Side chains at the interface of a minibinder and acylphosphatase

The target is an acylphosphatase from Brachybacterium. Its binding site combines arginine-rich helices, small nonpolar patches and a loop with backbone available for hydrogen bonding.

Target sequence: MPTSTGRTPRRSPSGGGATRWTRTSARRRPTPAATTDELRVARARRAVQEGHVESTPEGSAPVRRIVRVHGRVQGVGYRMDAAAAASRCGVAGTVRNLLDGSVEADVEGPPEAVEAMIAHLRRGPSTARVDGVDVRRDAPRGATGFRIAG

Starting minibinder, 94 residues: NGEELMEEFLIELVALLFDEDIKFNIYYSKSGNVRIVVYSKKDPSKEILEIWVLKNPKYGFNVMTTAGIHISGISPKKIEEKAKEIVEVAKKLQ

The two are predicted to dock like this:
């Protein structure tokens, strides 16, 4: 079933032509470009408005994740890049170098923001090589702000 | 304002996903952040890209993806360009 703008031609037959055929318009149902663009936007707007709202008994409670990042991740701007990403995601916590050459990020915030931050940490900046990431849960501690802790 | 720009971006992004016949779902948090999950055309159960559109007091909103595309603030003039950039990545991952 077409979802097109079929309501467009509702003209009364006044002023009719003597000929019975109209070559180009009879072959298809053209939609003016502006009307097509309006339908395109309207479809997209509806999908945006009808997106799934994640329901919990209360709004999303903060989560905390301790992320251990392995690879060539020290001395390559990784912690600075992580702090910038934390600001973009709106997460709190810390990032630090560990003695074994890994980086540990302790991140806390809304679940979706923490997920975005972890995805970023798995990739890292172009100057780093991330070989693996371990993630564990911990209880939220009410962290505020994000800082480089060592 | 940043929330209007965020909605304009979402509408443009979704319109482009529809133009390319790309399958996706949109999820909202109670804080108003948005996650869009994009699926493979060959295997619609397979998630190939996640896009987070996250409210931000400084920039209005920011965009992060699992493919490493990260955008801090989008001017009104750049909305179409940045949405296209993300959709091109979704196409390449197909």
């Amino acid at each position: 079933m077409p979802t097109s703008t079929g309501r467009t031609p509702r003209r009364s037959p006044s002023g009719g032509g003597a000929t019975r055929w109209t070559r180009t318009s009879a072959r298809r149902r053209p939609t003016p470009a502006a009307t097509t663009d309006e339908l395109r936007v309207a479809r997209a707007r509806r999908a945006v408005q009808e997106g799934h709202v994640e329901s919990t008994p209360e709004g999303s409670a903060p989560v905390r994740r301790i992320v251990r990042v392995h690879g060539r991740v020290q001395g390559v701007g990784y912690r600075m890049d992580a702090a910038a990403a934390a600001s973009r995601c709106g997460v709190a916590g810390t990032v630090r170098n560990l003695l074994d050459g890994s980086v540990e990020a302790d991140v806390e915030g809304p679940p979706e923001a923490v997920e975005a931050m972890i995805a970023h940490l798995r990739r890292g900046p172009s100057t780093a090589r991330v070989d693996g990431v371990d993630v564990r849960r911990d209880a939220p501690r009410g962290a505020t702000g994000f800082r480089i802790a060592g | 304002n940043g929330e209007e720009l965020m909605e304009e971006f979402l509408i443009e992004l979704v319109a482009l996903l529809f133009d390319e016949d790309i399958k996706f779902n949109i999820y909202y948090s109670k804080s108003g952040n948005v996650r869009i999950v994009v699926y493979s055309k060959k295997d619609p159960s397979k998630e190939i890209l996640e896009i987070w559109v996250l409210k931000n007091p400084k920039y209005g909103f920011n965009v992060m993806t699992t493919a490493g595309i990260h955008i801090s603030g989008i001017s009104p003039k750049k909305i179409e360009e940045k949405a296209k950039e993300i959709v091109e990545v979704a196409k390449k991952l197909q």

All structures and outcomes here are computed: each effect is judged by a structure prediction model's interface score, with nothing measured in a lab.

At the start, the binder's first helix lies along the target helix spanning Arg40 to Val48, and its first strand pairs with the backbone of target His52 and Glu54. Other strands reach target Arg88, Cys89 and the helix from Glu112 to His120. Substitutions are always in the binder, and each candidate is made from and compared with the current lead, the best design so far.

What does p.Asn33Gly + p.His70Arg do to the starting design?

Result: The modelled interface deteriorates. In the lead, binder Asn33 hydrogen-bonds to target Glu112, and binder His70 sits against target Arg88 and His120. The candidate cannot be placed reliably. Glycine removes a bonding side chain and arginine may be repelled by target Arg88, so either could be responsible.

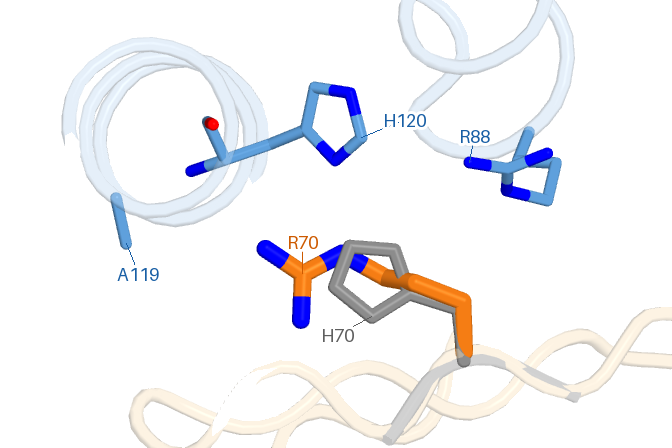
p.His70Arg overlaid on the lead's pose, with the old side chain gray, the new one orange, and target Arg88, Ala119 and His120 blue. In every panel, a dashed line is a polar contact in that particular model; the discussion ignores those that don't recur across predictions.

How does p.Tyr27Met + p.Ser31Ala compare?

Result: Predicted binding is about the same, and the lead stays. Binder strand residue 27 stops resting on target His52 and Glu54, and binder loop residue 31 loses its hydrogen bond to target Glu112. Neither original contact appears essential.

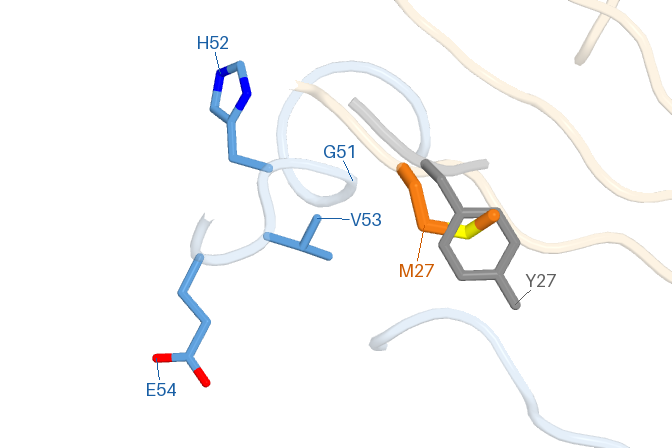
p.Tyr27Met beside target Gly51, His52, Val53 and Glu54.

What follows from p.Leu54Gln, in the third strand?

Result: The candidate is inferior by the score. Binder Leu54 packs against target Cys89, whereas glutamine only grazes target Pro62, with the binder docked differently. A polar amide probably suits the cysteine patch less well than a nonpolar side chain.

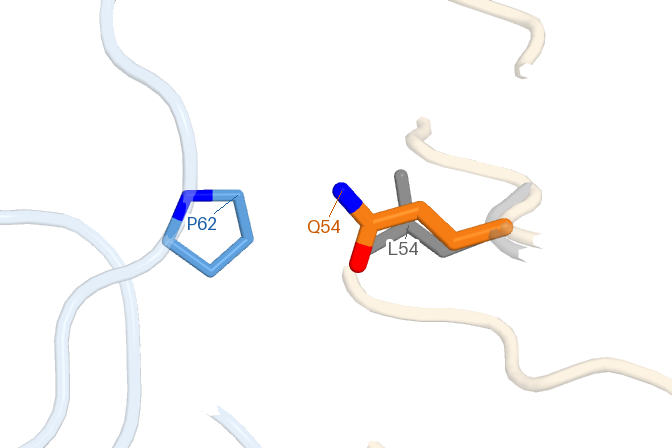
p.Leu54Gln near target Pro62, with the earlier binder overlaid on the new pose.

What is the effect of p.Ile11Leu + p.Asn62Glu?

Result: This is a predicted loss. The lead sets its helical Ile11 against target Arg45 and its strand residue Asn62 against target Arg88. Glutamate might seem a natural partner for arginine, but the candidate has no dependable placement, so contacts cannot show which substitution is at fault.

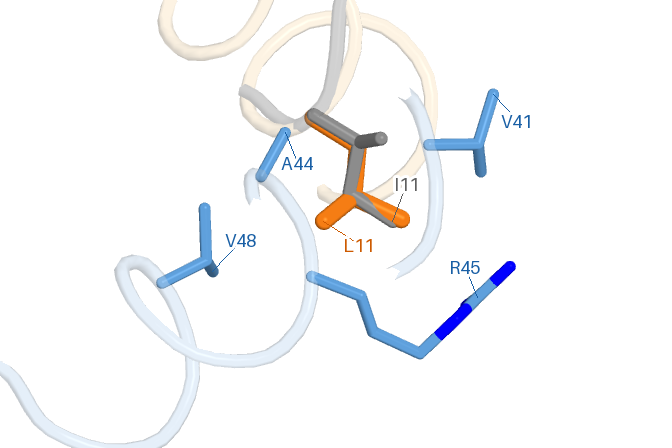
p.Ile11Leu overlaid on the lead's pose, near target Val41, Ala44, Arg45 and Val48.

How does p.Ile26Phe + p.Lys30Arg + p.Leu54Met fare?

Result: Predicted binding is far weaker. In the lead, binder Ile26 contacts target Val48 and Gly51 within the paired strand, binder Lys30 meets target Gly59, and binder Leu54 covers target Cys89. The new arrangement is uncertain. A phenyl ring could crowd the strand pairing, although its effect is not isolated.

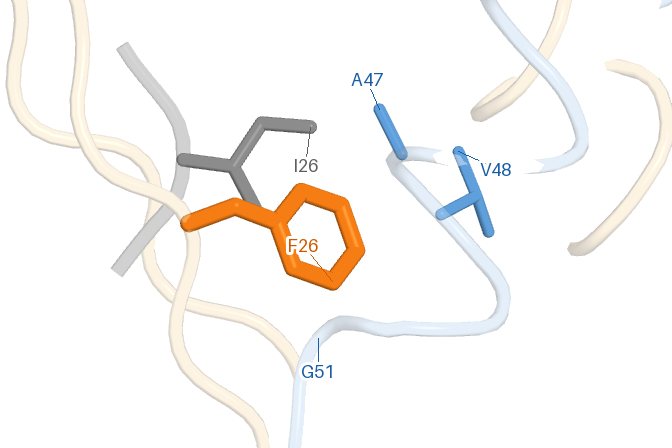
p.Ile26Phe beside target Ala47, Val48 and Gly51.

What happens with p.Glu7Tyr + p.Ser31Tyr + p.His70Gln?

Result: The modelled interface improves, and all three substitutions enter the current lead. Binder Glu7 hardly reaches target Arg45, whereas tyrosine lies against target Val48 and hydrogen-bonds to target Gln49. Binder Tyr31 trades serine's bond to target Glu112 for one to the backbone of target Ser60, and rests on target Ser60, Pro110 and Pro111. Binder Gln70 keeps the hydrogen bond to target His120 but loses histidine's packing. Added aromatic surface plausibly helps, though no one substitution can take the credit.

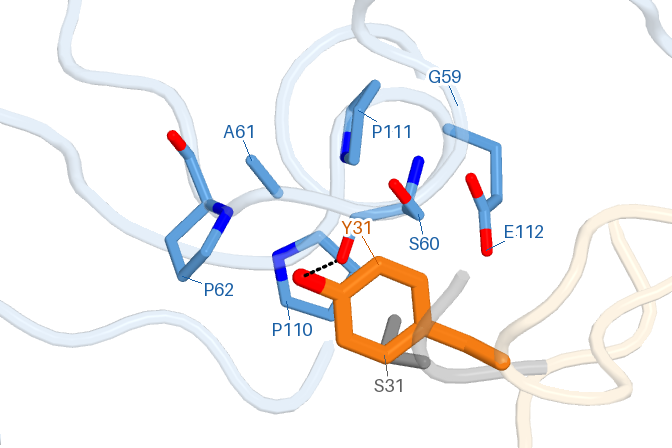
p.Ser31Tyr among target Ser60, Pro110, Pro111 and Glu112.

What does p.Tyr31Glu do in the same loop?

Result: The predicted loss is large. Without the tyrosine that spans target Ser60, Pro110 and Pro111, the binder finds no convincing orientation. Uncharged serine and alanine are tolerated here in earlier designs, so repulsion from target Glu112 may compound the loss of the ring.

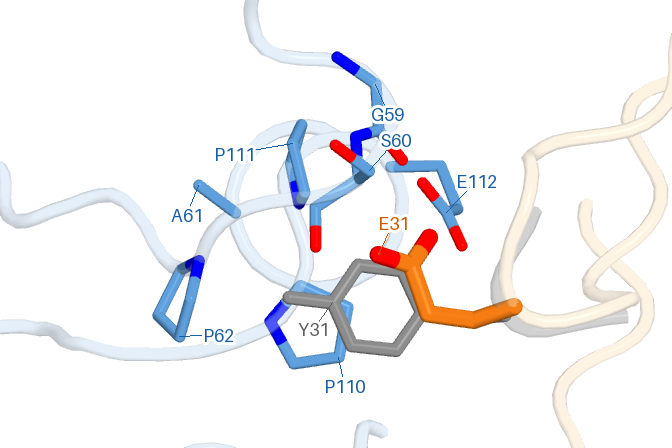
p.Tyr31Glu overlaid on the lead's pose, near target Ser60, Pro110, Pro111 and Glu112.

And p.Lys30Ala, one position along?

Result: Predicted binding is far stronger, making this the current lead. Both lysine and alanine touch target Ser60, and binder Tyr31 even loses its contact with target Pro111, so the contacts do not explain the gain. Perhaps a short, uncharged side chain lets the loop settle more easily.

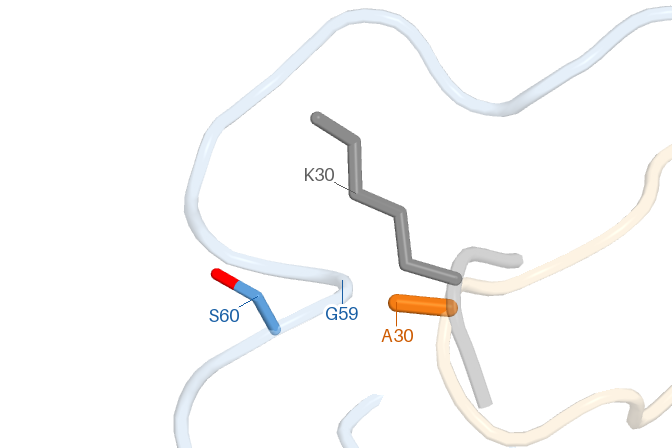
p.Lys30Ala beside target Gly59 and Ser60.

What comes of p.Phe18Gln + p.Pro76Arg?

Result: The candidate is superior by the score, and both substitutions carry forward. In the binder's first helix, Phe18 covers target Arg43, Ala44 and Ala47; glutamine keeps the first contact and hydrogen-bonds to the backbone of target Ala44. Binder position 76, in the second helix, has no lasting target contact before or after. Elsewhere, binder Glu3 gains a salt bridge to target Arg20 and joins binder Tyr7 against target Trp21, while that tyrosine releases target Gln49. Either substitution could underlie the gain.

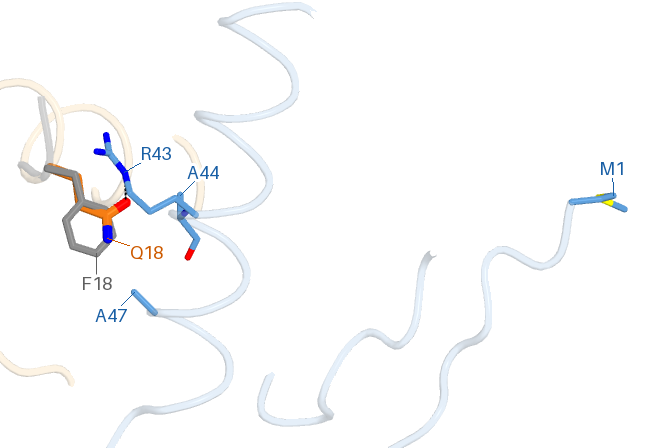
p.Phe18Gln beside target Arg43, Ala44 and Ala47.

How does the design respond to p.Trp52Tyr + p.Ile71Leu?

Result: The modelled interface deteriorates sharply. Binder Trp52, in the third strand, stretches across target Glu112, Glu115, Ala116 and Ala119 and hydrogen-bonds to the backbone of target Glu112. Tyrosine loses that bond and the reach to target Ala119; contacts with target Arg20 and Trp21 also disappear. Binder position 71 makes no consistent contact either way, so the smaller ring is the likelier, though unproven, cause.

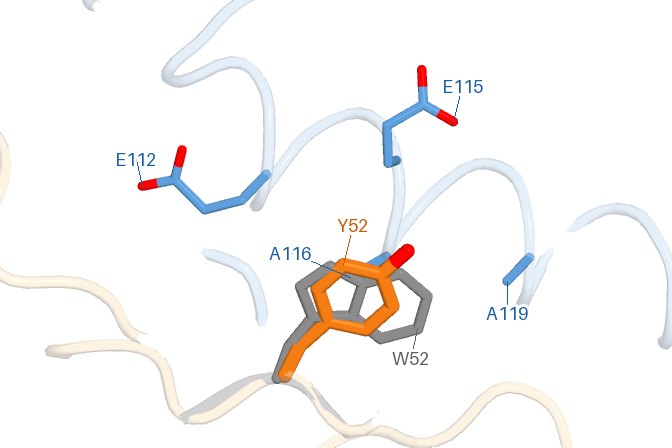
p.Trp52Tyr against target Glu112, Glu115, Ala116 and Ala119.

Where does p.Leu16Ala + p.Asn33Phe stand?

Result: It is expected to be a much weaker binder. Binder helix position 16 only brushes target Arg40 in both forms. At binder strand position 33, phenylalanine gives up the hydrogen bond to target Glu112 and leans on target Pro110. The binder shifts and leaves target Arg20 and Trp21, suggesting that asparagine helps hold it in register.

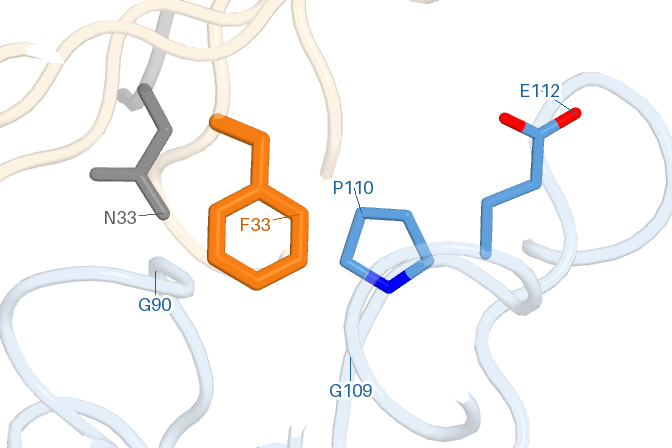
p.Asn33Phe near target Gly90, Gly109, Pro110 and Glu112.

What about p.Tyr7Glu + p.Gln18Leu?

Result: The score is essentially level, and the lead is retained. Binder position 7 exchanges packing on target Trp21 and Val48 for a salt bridge to target Arg45. Binder Leu18 contacts target Arg43 and Ala44 without glutamine's hydrogen bond. The new interactions may offset those lost.

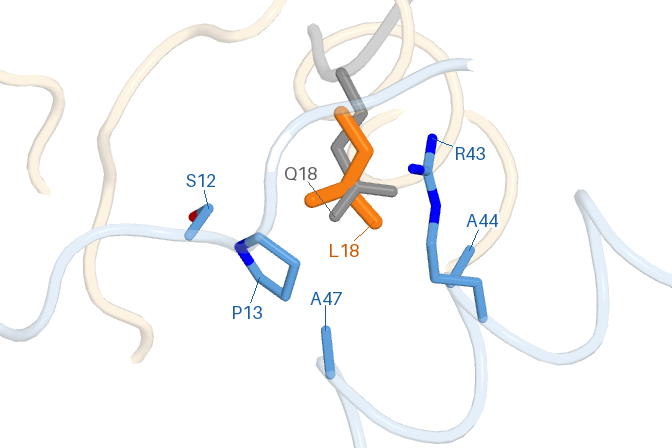
p.Gln18Leu near target Arg43, Ala44 and Ala47.

What does p.Glu3Ile do near the start of the first helix?

Result: Predicted binding hardly changes, so the lead keeps glutamate. Isoleucine touches target Thr5 in place of the salt bridge to target Arg20 and the packing on target Trp21. Those peripheral contacts seem dispensable.

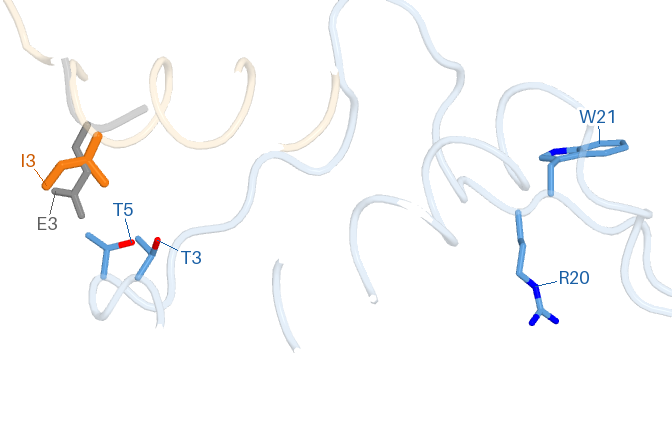
p.Glu3Ile with target Thr3, Thr5, Arg20 and Trp21.

How does p.Ala30Lys + p.Ala67Asn perform?

Result: It is far inferior by the score. Both binder loop positions keep their contacts, 30 with target Ser60 and 67 through its backbone with target Arg123. Contacts with target Arg20 and Trp21 vanish, but the previous candidate loses those harmlessly. Lysine is the main suspect, since replacing it alone gives a large predicted gain.

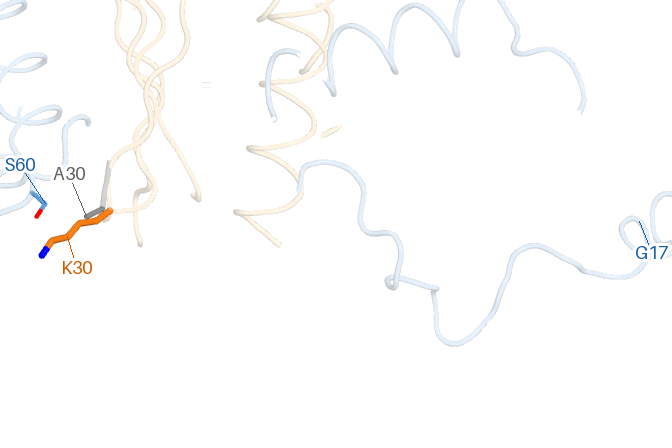
p.Ala30Lys near target Gly17 and Ser60.

What is the outcome of p.Tyr7Phe + p.Ile11Pro + p.Leu54Arg?

Result: A large predicted loss follows, with no trustworthy docking. The lead's Tyr7 touches target Trp21 and Val48, its Ile11 target Ala44, Arg45 and Val48, and its Leu54 target Cys89. Phenylalanine only removes a hydroxyl, but proline may disrupt the helix, and arginine brings charge to a nonpolar contact.

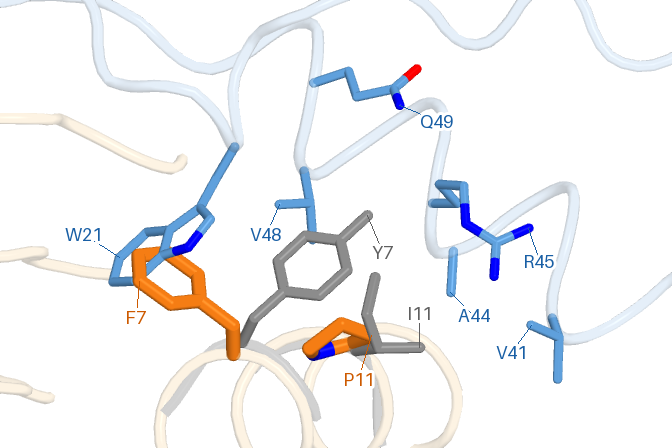
p.Tyr7Phe + p.Ile11Pro overlaid on the lead's pose, near target Trp21, Ala44, Arg45 and Val48.

How does p.Tyr7His compare?

Result: The modelled interface is comparable, and the lead stands. Histidine only skims target Arg45 and Val48, where tyrosine lies against target Trp21 and Val48. Together with the glutamate variant, this suggests that binder position 7 is permissive.

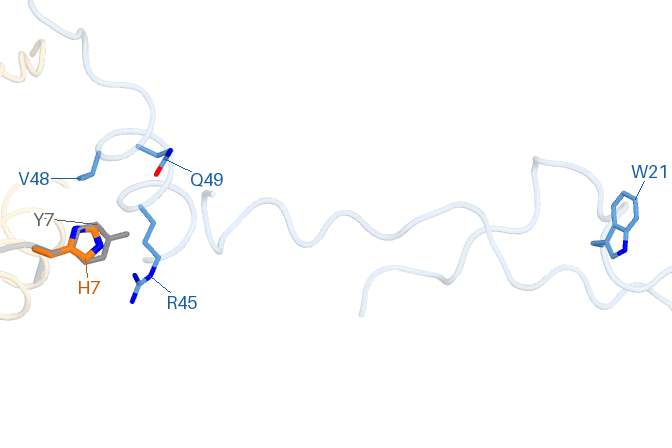
p.Tyr7His with target Trp21, Arg45, Val48 and Gln49.

What happens with p.Asp19Trp + p.Ile26Arg?

Result: Predicted binding is much weaker, and the binder's position is unresolved. In the lead, helical Asp19 forms a salt bridge with target Arg40, while binder Ile26 covers target Val48 and pairs with the backbone of target His52. Removing the charge pair or burying arginine against valine could each be costly.

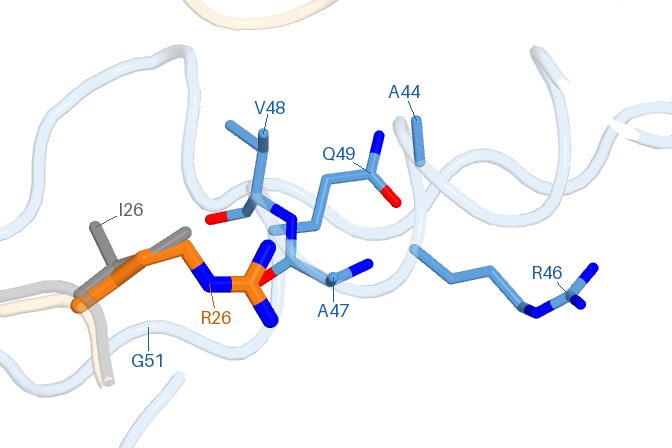
p.Ile26Arg overlaid on the lead's pose, near target Ala44, Ala47, Val48 and Gly51.

What does p.Gln18Leu do alone?

Result: There is no clear predicted change, and the lead keeps glutamine. Leucine still touches target Arg43 and replaces the hydrogen bond to target Ala44 with packing. That bond therefore looks optional, as do the contacts with target Arg20 and Trp21, which disappear again.

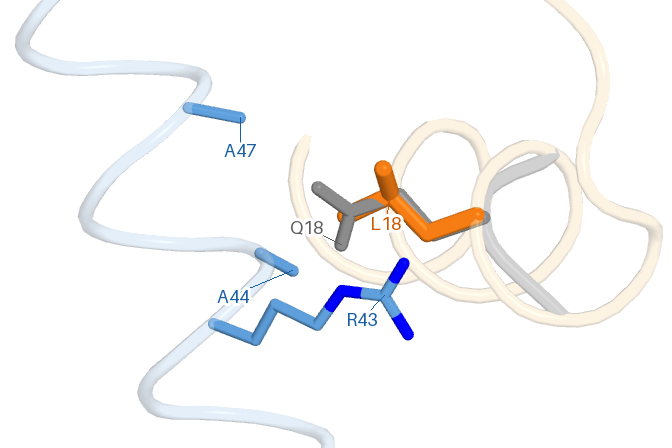
p.Gln18Leu beside target Arg43, Ala44 and Ala47.

The best design overall carries p.Glu7Tyr + p.Phe18Gln + p.Lys30Ala + p.Ser31Tyr + p.His70Gln + p.Pro76Arg. Its interface is confidently modelled, and it is expected to be a far stronger binder than the starting design.

Final sequence: NGEELMYEFLIELVALLQDEDIKFNIYYSAYGNVRIVVYSKKDPSKEILEIWVLKNPKYGFNVMTTAGIQISGISRKKIEEKAKEIVEVAKKLQ

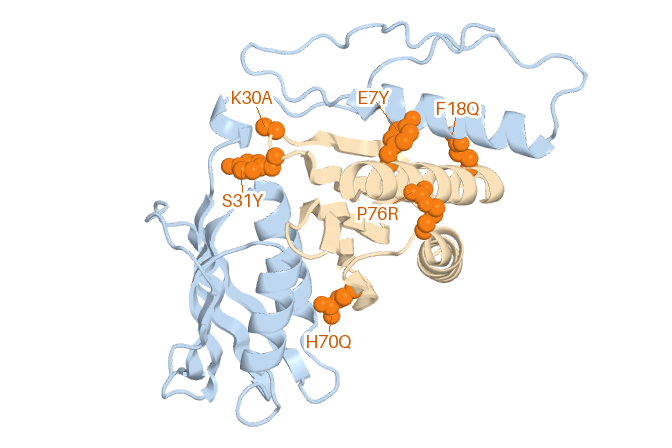
The whole final complex, with the target pale blue, the binder pale orange and side chains that differ from the start as orange spheres.

For this target, the predictions favor a binder that pairs its first strand with the backbone of target His52 and Glu54 and supports it with nonpolar packing: binder Ile11 and Ile26 on target Val48, binder Leu54 on target Cys89, and the broad ring of binder Trp52 along the target helix from Glu112 to Ala119. They also favor keeping polar partners, binder Asn33 for target Glu112 and binder Asp19 for target Arg40. Of these binder positions, only 54 is tested alone.

The clearest predicted preferences lie in the binder loop facing target Ser60: small alanine over lysine at 30, and aromatic tyrosine over glutamate at 31. Binder positions 3, 7 and 18 accept some variety. The predictions disfavor polar glutamine at binder position 54 and, less certainly because the substitutions come in combination, proline at 11, bulk or charge at 26, a side chain unable to hydrogen-bond at 33, and a smaller ring at 52.